# Minibinder design against the nitrite reductase (NADH) small subunit

Target, nitrite reductase (NADH) small subunit or one domain of it: MKARTRWDVVCTVEDLVPDSGIAVWTKDGPVAVFYLPHRLPALFAVSHTDPFSGSNVLARGITGDVGGEPVVASPLYKQHFSLRSGVCLEDDGVQVRTYPVLLDGDRILLELPVSADQMDTQAA

Starting binder, 91 residues: SNFNPDLQLAGRKASEYSEEDLRAMQQAALNVLQMAGTIEKGIEHADEYVDEEVEALAEAGIPLTREEVVETVRAILEDIREEIRENEAAQ

Computed backbone of the complex, before any changes:
């Protein structure tokens, strides 16, 4: 099997909104990319899909800080998700998918899973 | 995270580390990249940015020497650079 993820360019730094998220469409579905310029790291990416509603809304959530943890509150049901782990603070049995994110020059890249159609080598 | 399983990180293969340790090492590399601005500058100048990452990795249970952290950061960034190059060639 080929490696399960790879880095893909999804947007540019000009698309980022300070202290907020943007939605980007990827091969793995919609992803919310958050830019928190006061942090190291400053960039976080989670699935855009709210797991309680199934709606693609998390980029529009309000960002915050709970005990030092960067979070986003869903605009629909107000559950808080850690931007680091994806875990819901109100129900730790619920988690959104997280994605590694990097800035290379002006390019924003996500580490995205490789689809089944793209797999072609042995697992090693 | 998904590393090349044979990538050498502080004298061990990536496949020999727990997922938690790999995530911490990758985060250290991404923090250096953020400070350096580009992958190429992060690779070339990693030694200028690792001081906080040495402490962070030790706190995470990964006590590497400063030189080992520089080498780990470079290896991860080089692996990412190669992957991006491969993805661009496949387009």

All structures and binding outcomes here are computer predictions rather than measurements.

Trial 1. The starting binder is the first template, and its Ile39 changes to Pro. This helix 2 residue rests against target Asp104 and hydrogen bonds to it through the backbone. Predicted binding is about the same. Proline keeps the packing but loses the hydrogen bond, which therefore seems dispensable.

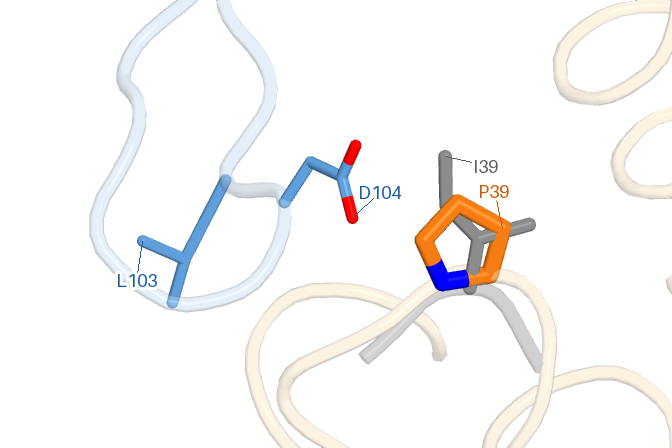
Ile39 to Pro near target Leu103 and Asp104, with the old side chain gray, the new one orange and target residues blue. Here and below, any dashes link polar atoms that lie close in one sampled model; the discussion ignores those that don't recur across predictions.

Trial 2. Binder Leu30 changes to His and Leu33 to Met; both helix 1 leucines lie against target Leu102. The pair is predicted to destabilize the complex. The variant has no reliable placement on the target. Disturbing a hydrophobic patch may be the cause, but neither substitution can be singled out.

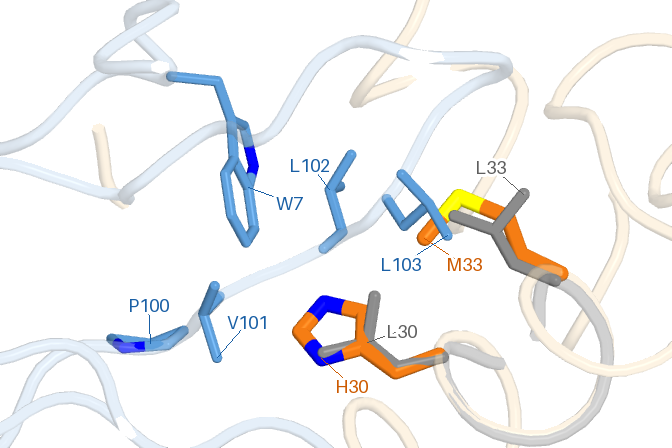
Leu30 to His and Leu33 to Met, overlaid on the template's pose, with target Trp7 and Pro100 to Leu103.

Trial 3. Binder Thr38, a loop residue that only grazes target Asp104 and Gly105, changes to Ser. Predicted binding holds steady. Serine makes the same faint contacts, so threonine's methyl group probably adds little.

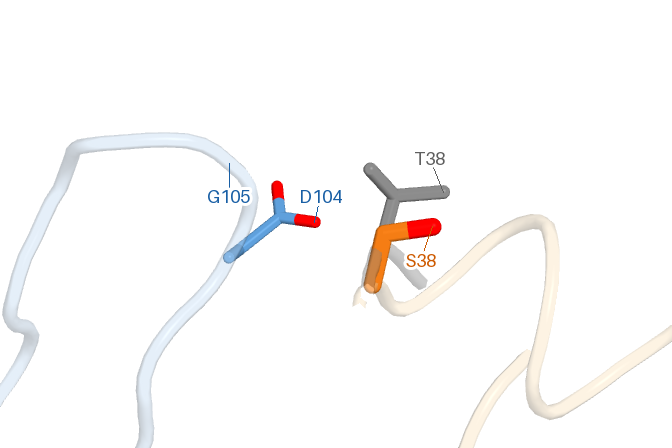
Thr38 to Ser beside target Asp104 and Gly105.

Trial 4. Binder Gln27, which leans on target Pro41 from helix 1, changes to Asp. The substitution has no clear effect on predicted binding. The shorter, acidic side chain makes no lasting contact, suggesting that the original one matters little.

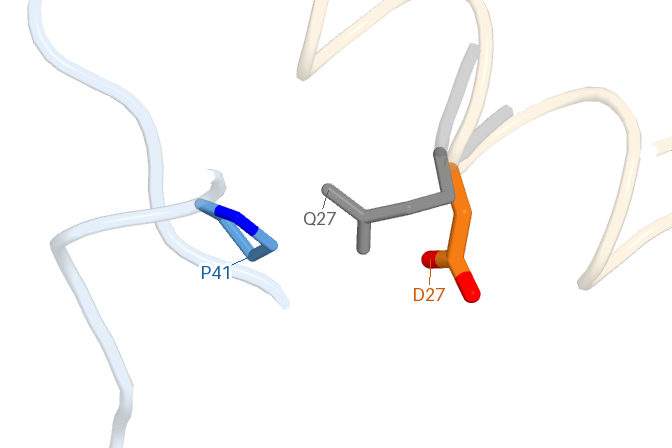
Gln27 to Asp near target Pro41.

Trial 5. Binder Gln27, the neighbor of target Pro41, now changes to Asn. The complex is predicted to be about as stable as before. Asn27 also loses touch with the target, while binder Asn2 gains a hydrogen bond to the backbone of target Ala3. A short side chain seems acceptable at 27, charged or neutral.

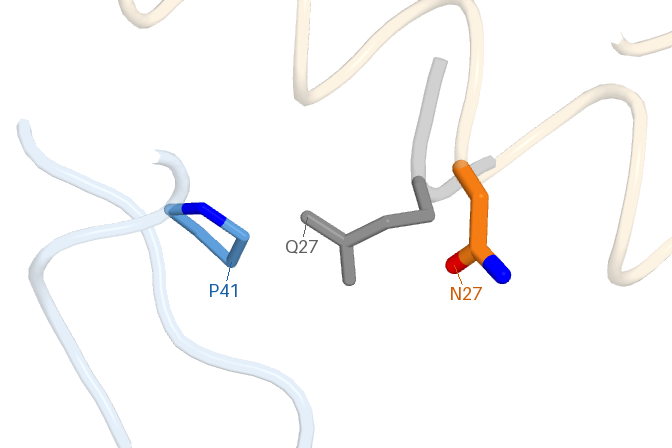
Gln27 to Asn near target Pro41.

Trial 6. Binder Gln34 changes to Leu. From helix 1, the glutamine packs against target Leu40 and hydrogen bonds to the backbone of Ala42. Predicted binding is weaker. Leucine only brushes Leu40 and has no polar tip to offer the backbone, which likely accounts for the loss.

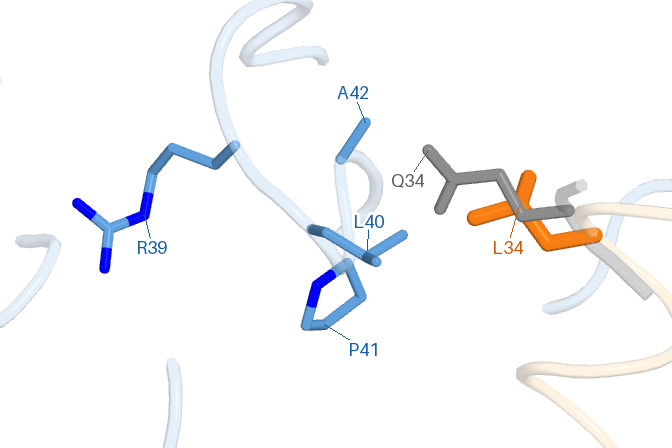
Gln34 to Leu beside target Arg39 to Ala42.

Trial 7. Binder Gln34 changes to Val and Ile84 to Phe. Gln34 contacts target Leu40 and Ala42, while Ile84, in helix 3, nestles against target Trp7 and Leu109. Together they are predicted to destabilize the complex severely. No dependable binding arrangement emerges. Valine lacks a polar tip and phenylalanine may crowd its site, but their effects cannot be separated.

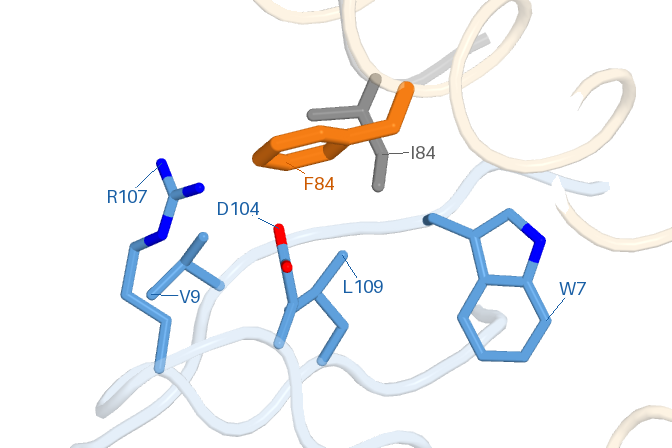
Ile84 to Phe among target Trp7, Val9, Asp104, Arg107 and Leu109.

Trial 8. Binder Leu33, which sits against target Leu102, changes to Arg. The result is weaker predicted binding. Arginine reaches target Leu103 instead, packing against it and hydrogen bonding to its backbone. The binder moves, and its Gly37 and Ile39 lose their contacts with target Gly105 and Asp104. A long, charged side chain probably fits poorly beside Leu102.

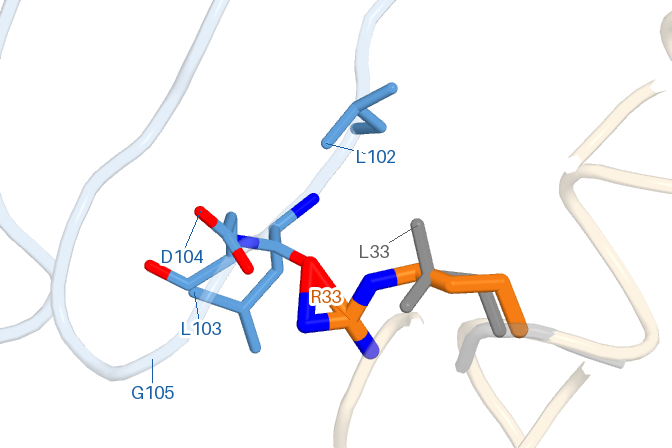
Leu33 to Arg beside target Leu102 to Gly105.

Trial 9. Binder Gln27, in contact with target Pro41, changes to Gly. Predicted binding is essentially unchanged. Glycine has no steady hold on the target, which supports the idea that this side chain is expendable.

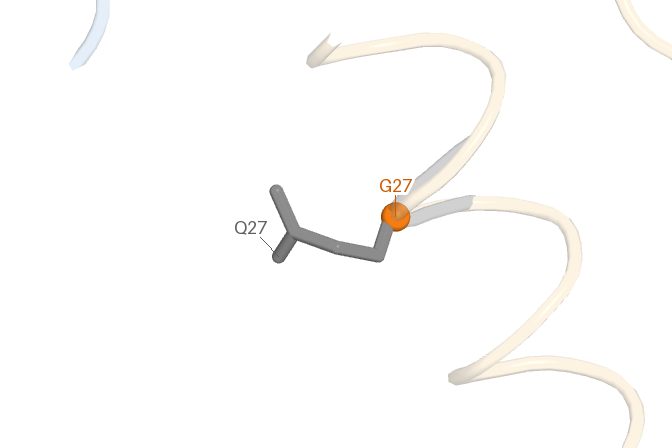
Gln27 to Gly, with the old binder overlaid on the new pose and no target residue near enough to draw.

Trial 10. Binder Leu33, next to target Leu102, changes to Phe, and Glu83 changes to Ile. Glu83, in helix 3, lies along target Arg6 and hydrogen bonds to the backbones of Arg6 and Trp7, close to the similarly charged Glu111. Predicted binding is much weaker. The variant's position on the target is uncertain. Extra bulk at 33, lost hydrogen bonding at 83, or both could be responsible.

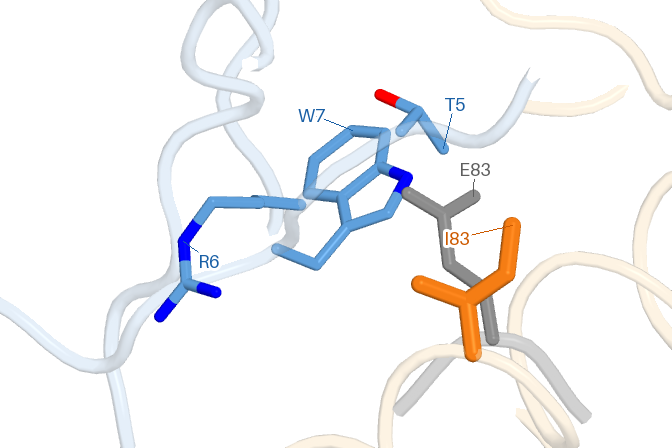
Glu83 to Ile beside target Thr5, Arg6 and Trp7.

Trial 11. Binder Leu30, which touches target Leu102, changes to Met. This leaves predicted binding about level. Methionine settles against target Trp7 instead, apparently exchanging one hydrophobic contact for a comparable one.

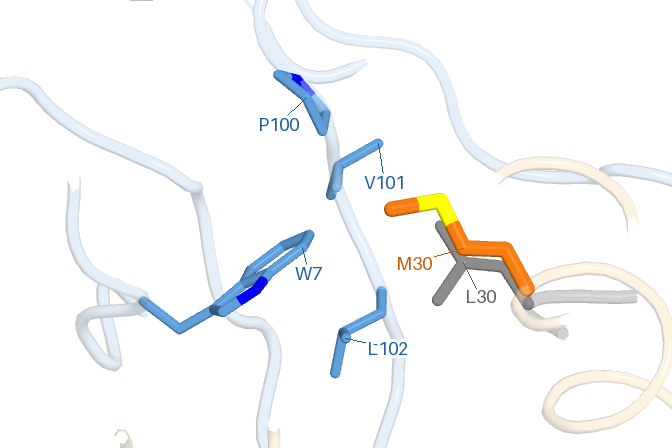
Leu30 to Met near target Trp7 and Pro100 to Leu102.

Trial 12. Binder Leu33 changes to Ala and Gln34 to Glu. The leucine contacts target Leu102, and the glutamine contacts target Leu40 and the Ala42 backbone. The pair is predicted to stabilize the complex, and this variant becomes the template. Ala33 hardly reaches Leu102, and Glu34 rests on target Pro41. The binder repositions, bringing its Leu30, Met35 and Thr38 against target Pro100, Leu40 and Leu103 respectively, while its Gly37 and Ile39 let go of Gly105 and Asp104. A smaller residue at 33 may let helix 1 seat differently, though neither substitution is tested alone.

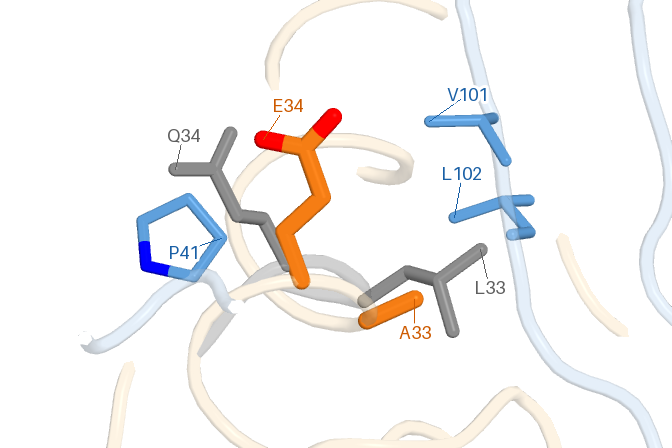
Leu33 to Ala and Gln34 to Glu near target Pro41, Val101 and Leu102, with the old binder overlaid on the new pose.

Trial 13. Binder Arg23, which skims target Lys2 from helix 1, changes to Ala, and Glu40 changes to Tyr. In the template, Glu40 of helix 2 lies against target Asp104 despite their like charges and hydrogen bonds to the Gly105 backbone. Predicted binding becomes far weaker. Ala23 still skims Lys2, but Tyr40 makes no lasting contact. The contacts point toward position 40, without isolating it.

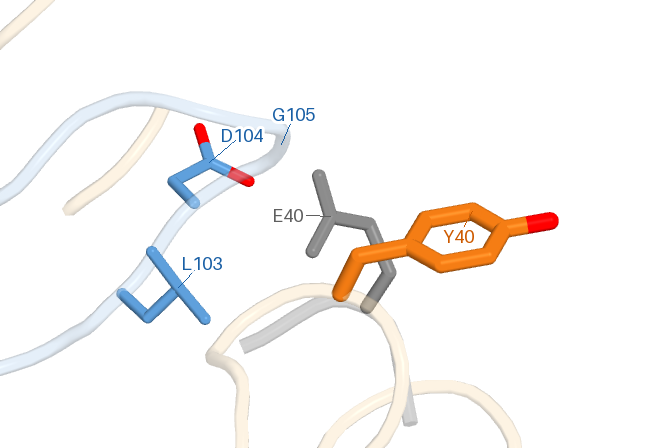
Glu40 to Tyr near target Leu103, Asp104 and Gly105.

Trial 14. Binder Glu34, resting on target Pro41, changes to Lys. Reversing the charge makes no clear difference to predicted binding. Lysine keeps the Pro41 contact, so the sign of the charge seems unimportant here.

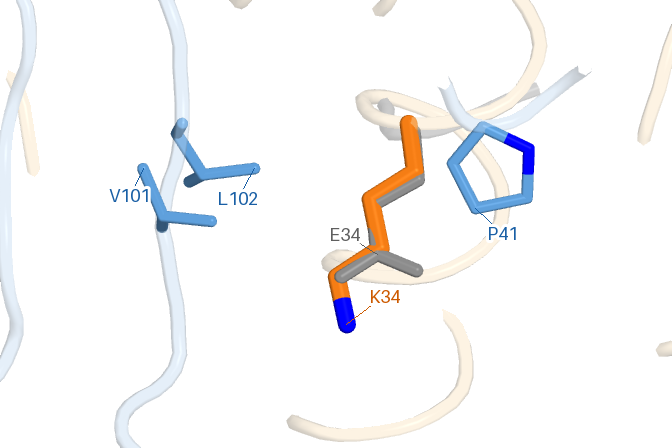
Glu34 to Lys near target Pro41, Val101 and Leu102.

Trial 15. Binder Ser1, which has no steady target contact, changes to Ala, and Glu34, on target Pro41, changes to Arg. Predicted binding stays comparable. Ala1 hydrogen bonds through its backbone to target Thr5 and Glu111, and Arg34 keeps Pro41 while hydrogen bonding to the backbone of target Leu43. Why these additions bring no net gain is unclear.

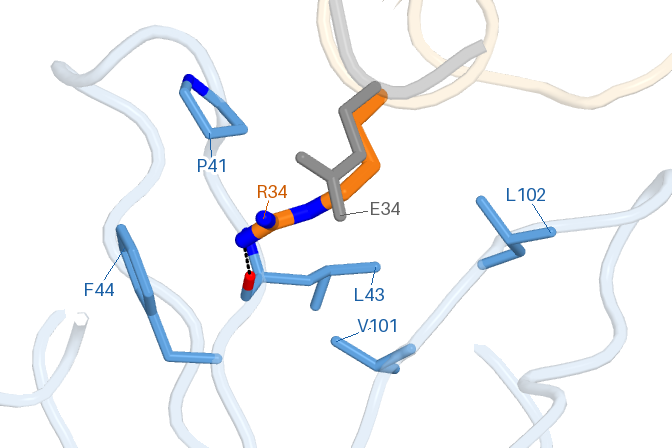
Glu34 to Arg among target Pro41, Leu43, Phe44, Val101 and Leu102.

Trial 16. Binder Glu34, against target Pro41, changes to Leu. The substitution is predicted to destabilize the complex. Leucine touches both Pro41 and target Leu102, so lost packing is not the explanation. Taken with trial 6, this suggests that the position prefers a long side chain with a polar end.

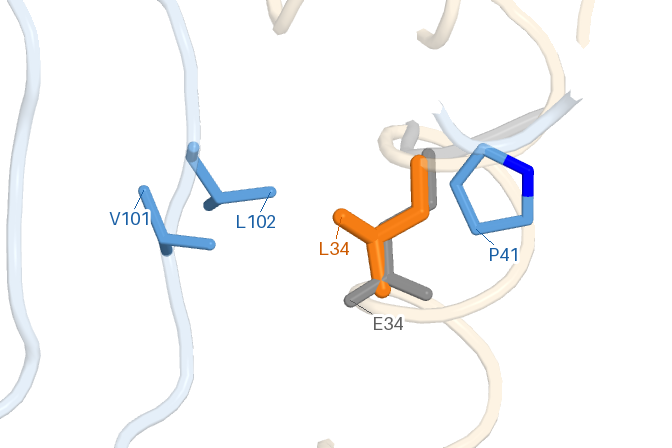
Glu34 to Leu near target Pro41, Val101 and Leu102.

Trial 17. Binder Arg23, in marginal contact with target Lys2, changes to Val. Little happens to predicted binding. Valine makes no steady contact, so the arginine appears unnecessary, adding to the suspicion that Tyr40 causes the drop in trial 13.

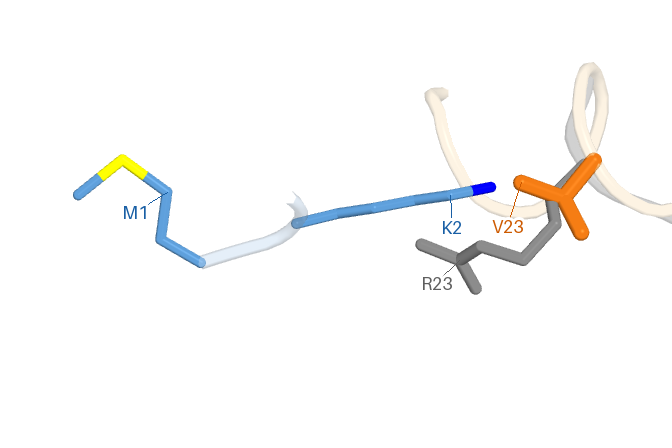
Arg23 to Val near target Met1 and Lys2.

Trial 18. Binder Asn87, which hydrogen bonds from helix 3 to the backbone of target Trp7, changes to Trp. Predicted binding is much stronger, and the variant becomes the template. Trp87 gives up that hydrogen bond and lies against target Arg6. The binder resettles: its Asn31 meets target Pro41, and its Glu34 packs against target Ala42 and hydrogen bonds to that backbone. Binder Thr38 and Ile39 leave target Leu103, and binder Arg81 loses a salt bridge to target Asp104. The broad indole ring likely suits arginine's long chain and flat, charged end, though the repositioning may also contribute.

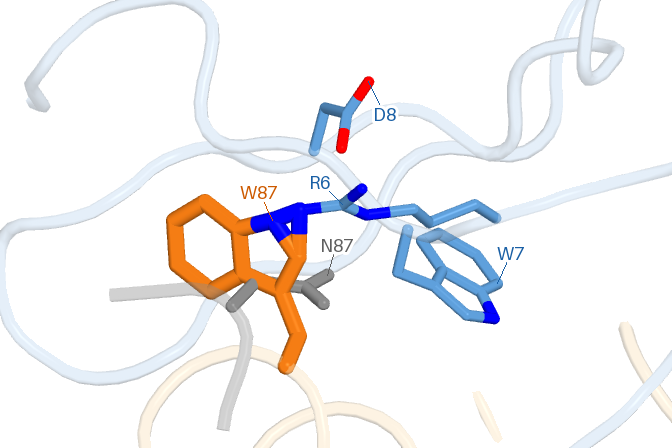
Asn87 to Trp beside target Arg6, Trp7 and Asp8.

Trial 19. Binder Arg66, a helix 3 residue with no steady target contact, changes to Pro. Predicted binding is much the same. Proline also stays clear of the target, so the result says little about the interface, and the template is kept.

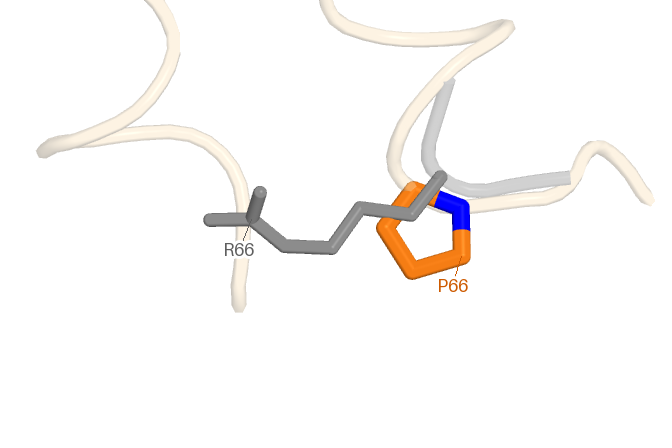
Arg66 to Pro, with no target residue near enough to draw.

The best design is the template from trial 18. It carries Leu33 to Ala, Gln34 to Glu and Asn87 to Trp, and its predicted binding is much stronger than the starting binder's, with a confidently modelled interface.

Final binder: SNFNPDLQLAGRKASEYSEEDLRAMQQAALNVAEMAGTIEKGIEHADEYVDEEVEALAEAGIPLTREEVVETVRAILEDIREEIREWEAAQ

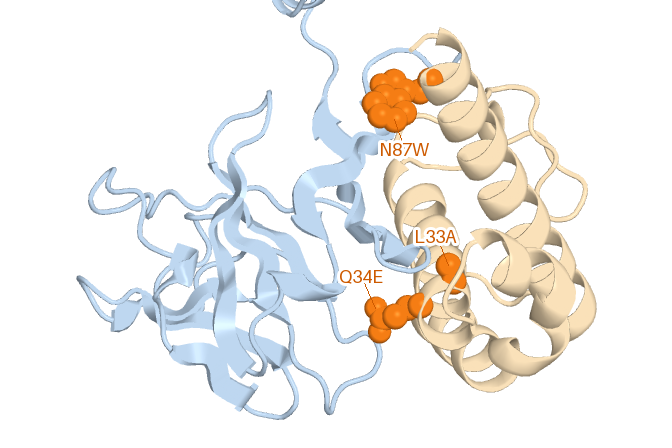
The final complex, with the target pale blue, the binder pale orange and side chains that differ from the start as orange spheres.

Against this target, the predictions favor hydrophobic side chains over Trp7, Pro100, Leu102 and Leu109, supplied by binder Leu30, Ile39, Ile80 and Ile84; methionine also serves at 30. The clearest gain comes from tryptophan at binder position 87, against target Arg6. Binder position 34, beside target Pro41 and Ala42, does best with a long polar side chain of either charge, and alanine at 33 works in combination with Glu34.

Polar contacts surround this core in the final model. Binder Glu83 and Gly37 hydrogen bond to the backbones of target Trp7 and Gly105, and binder Gln26 to target Glu111. Binder Asp79 and Glu88 form salt bridges with target Lys2 and Arg107. Binder positions 23, 27, 38 and 66 tolerate the single substitutions tried.

The predictions disfavor leucine at binder position 34 and arginine at 33. His30, Met33, Phe33, Val34, Tyr40, Ile83 and Phe84 also call for caution, though each appears only in a paired substitution with weaker predicted binding.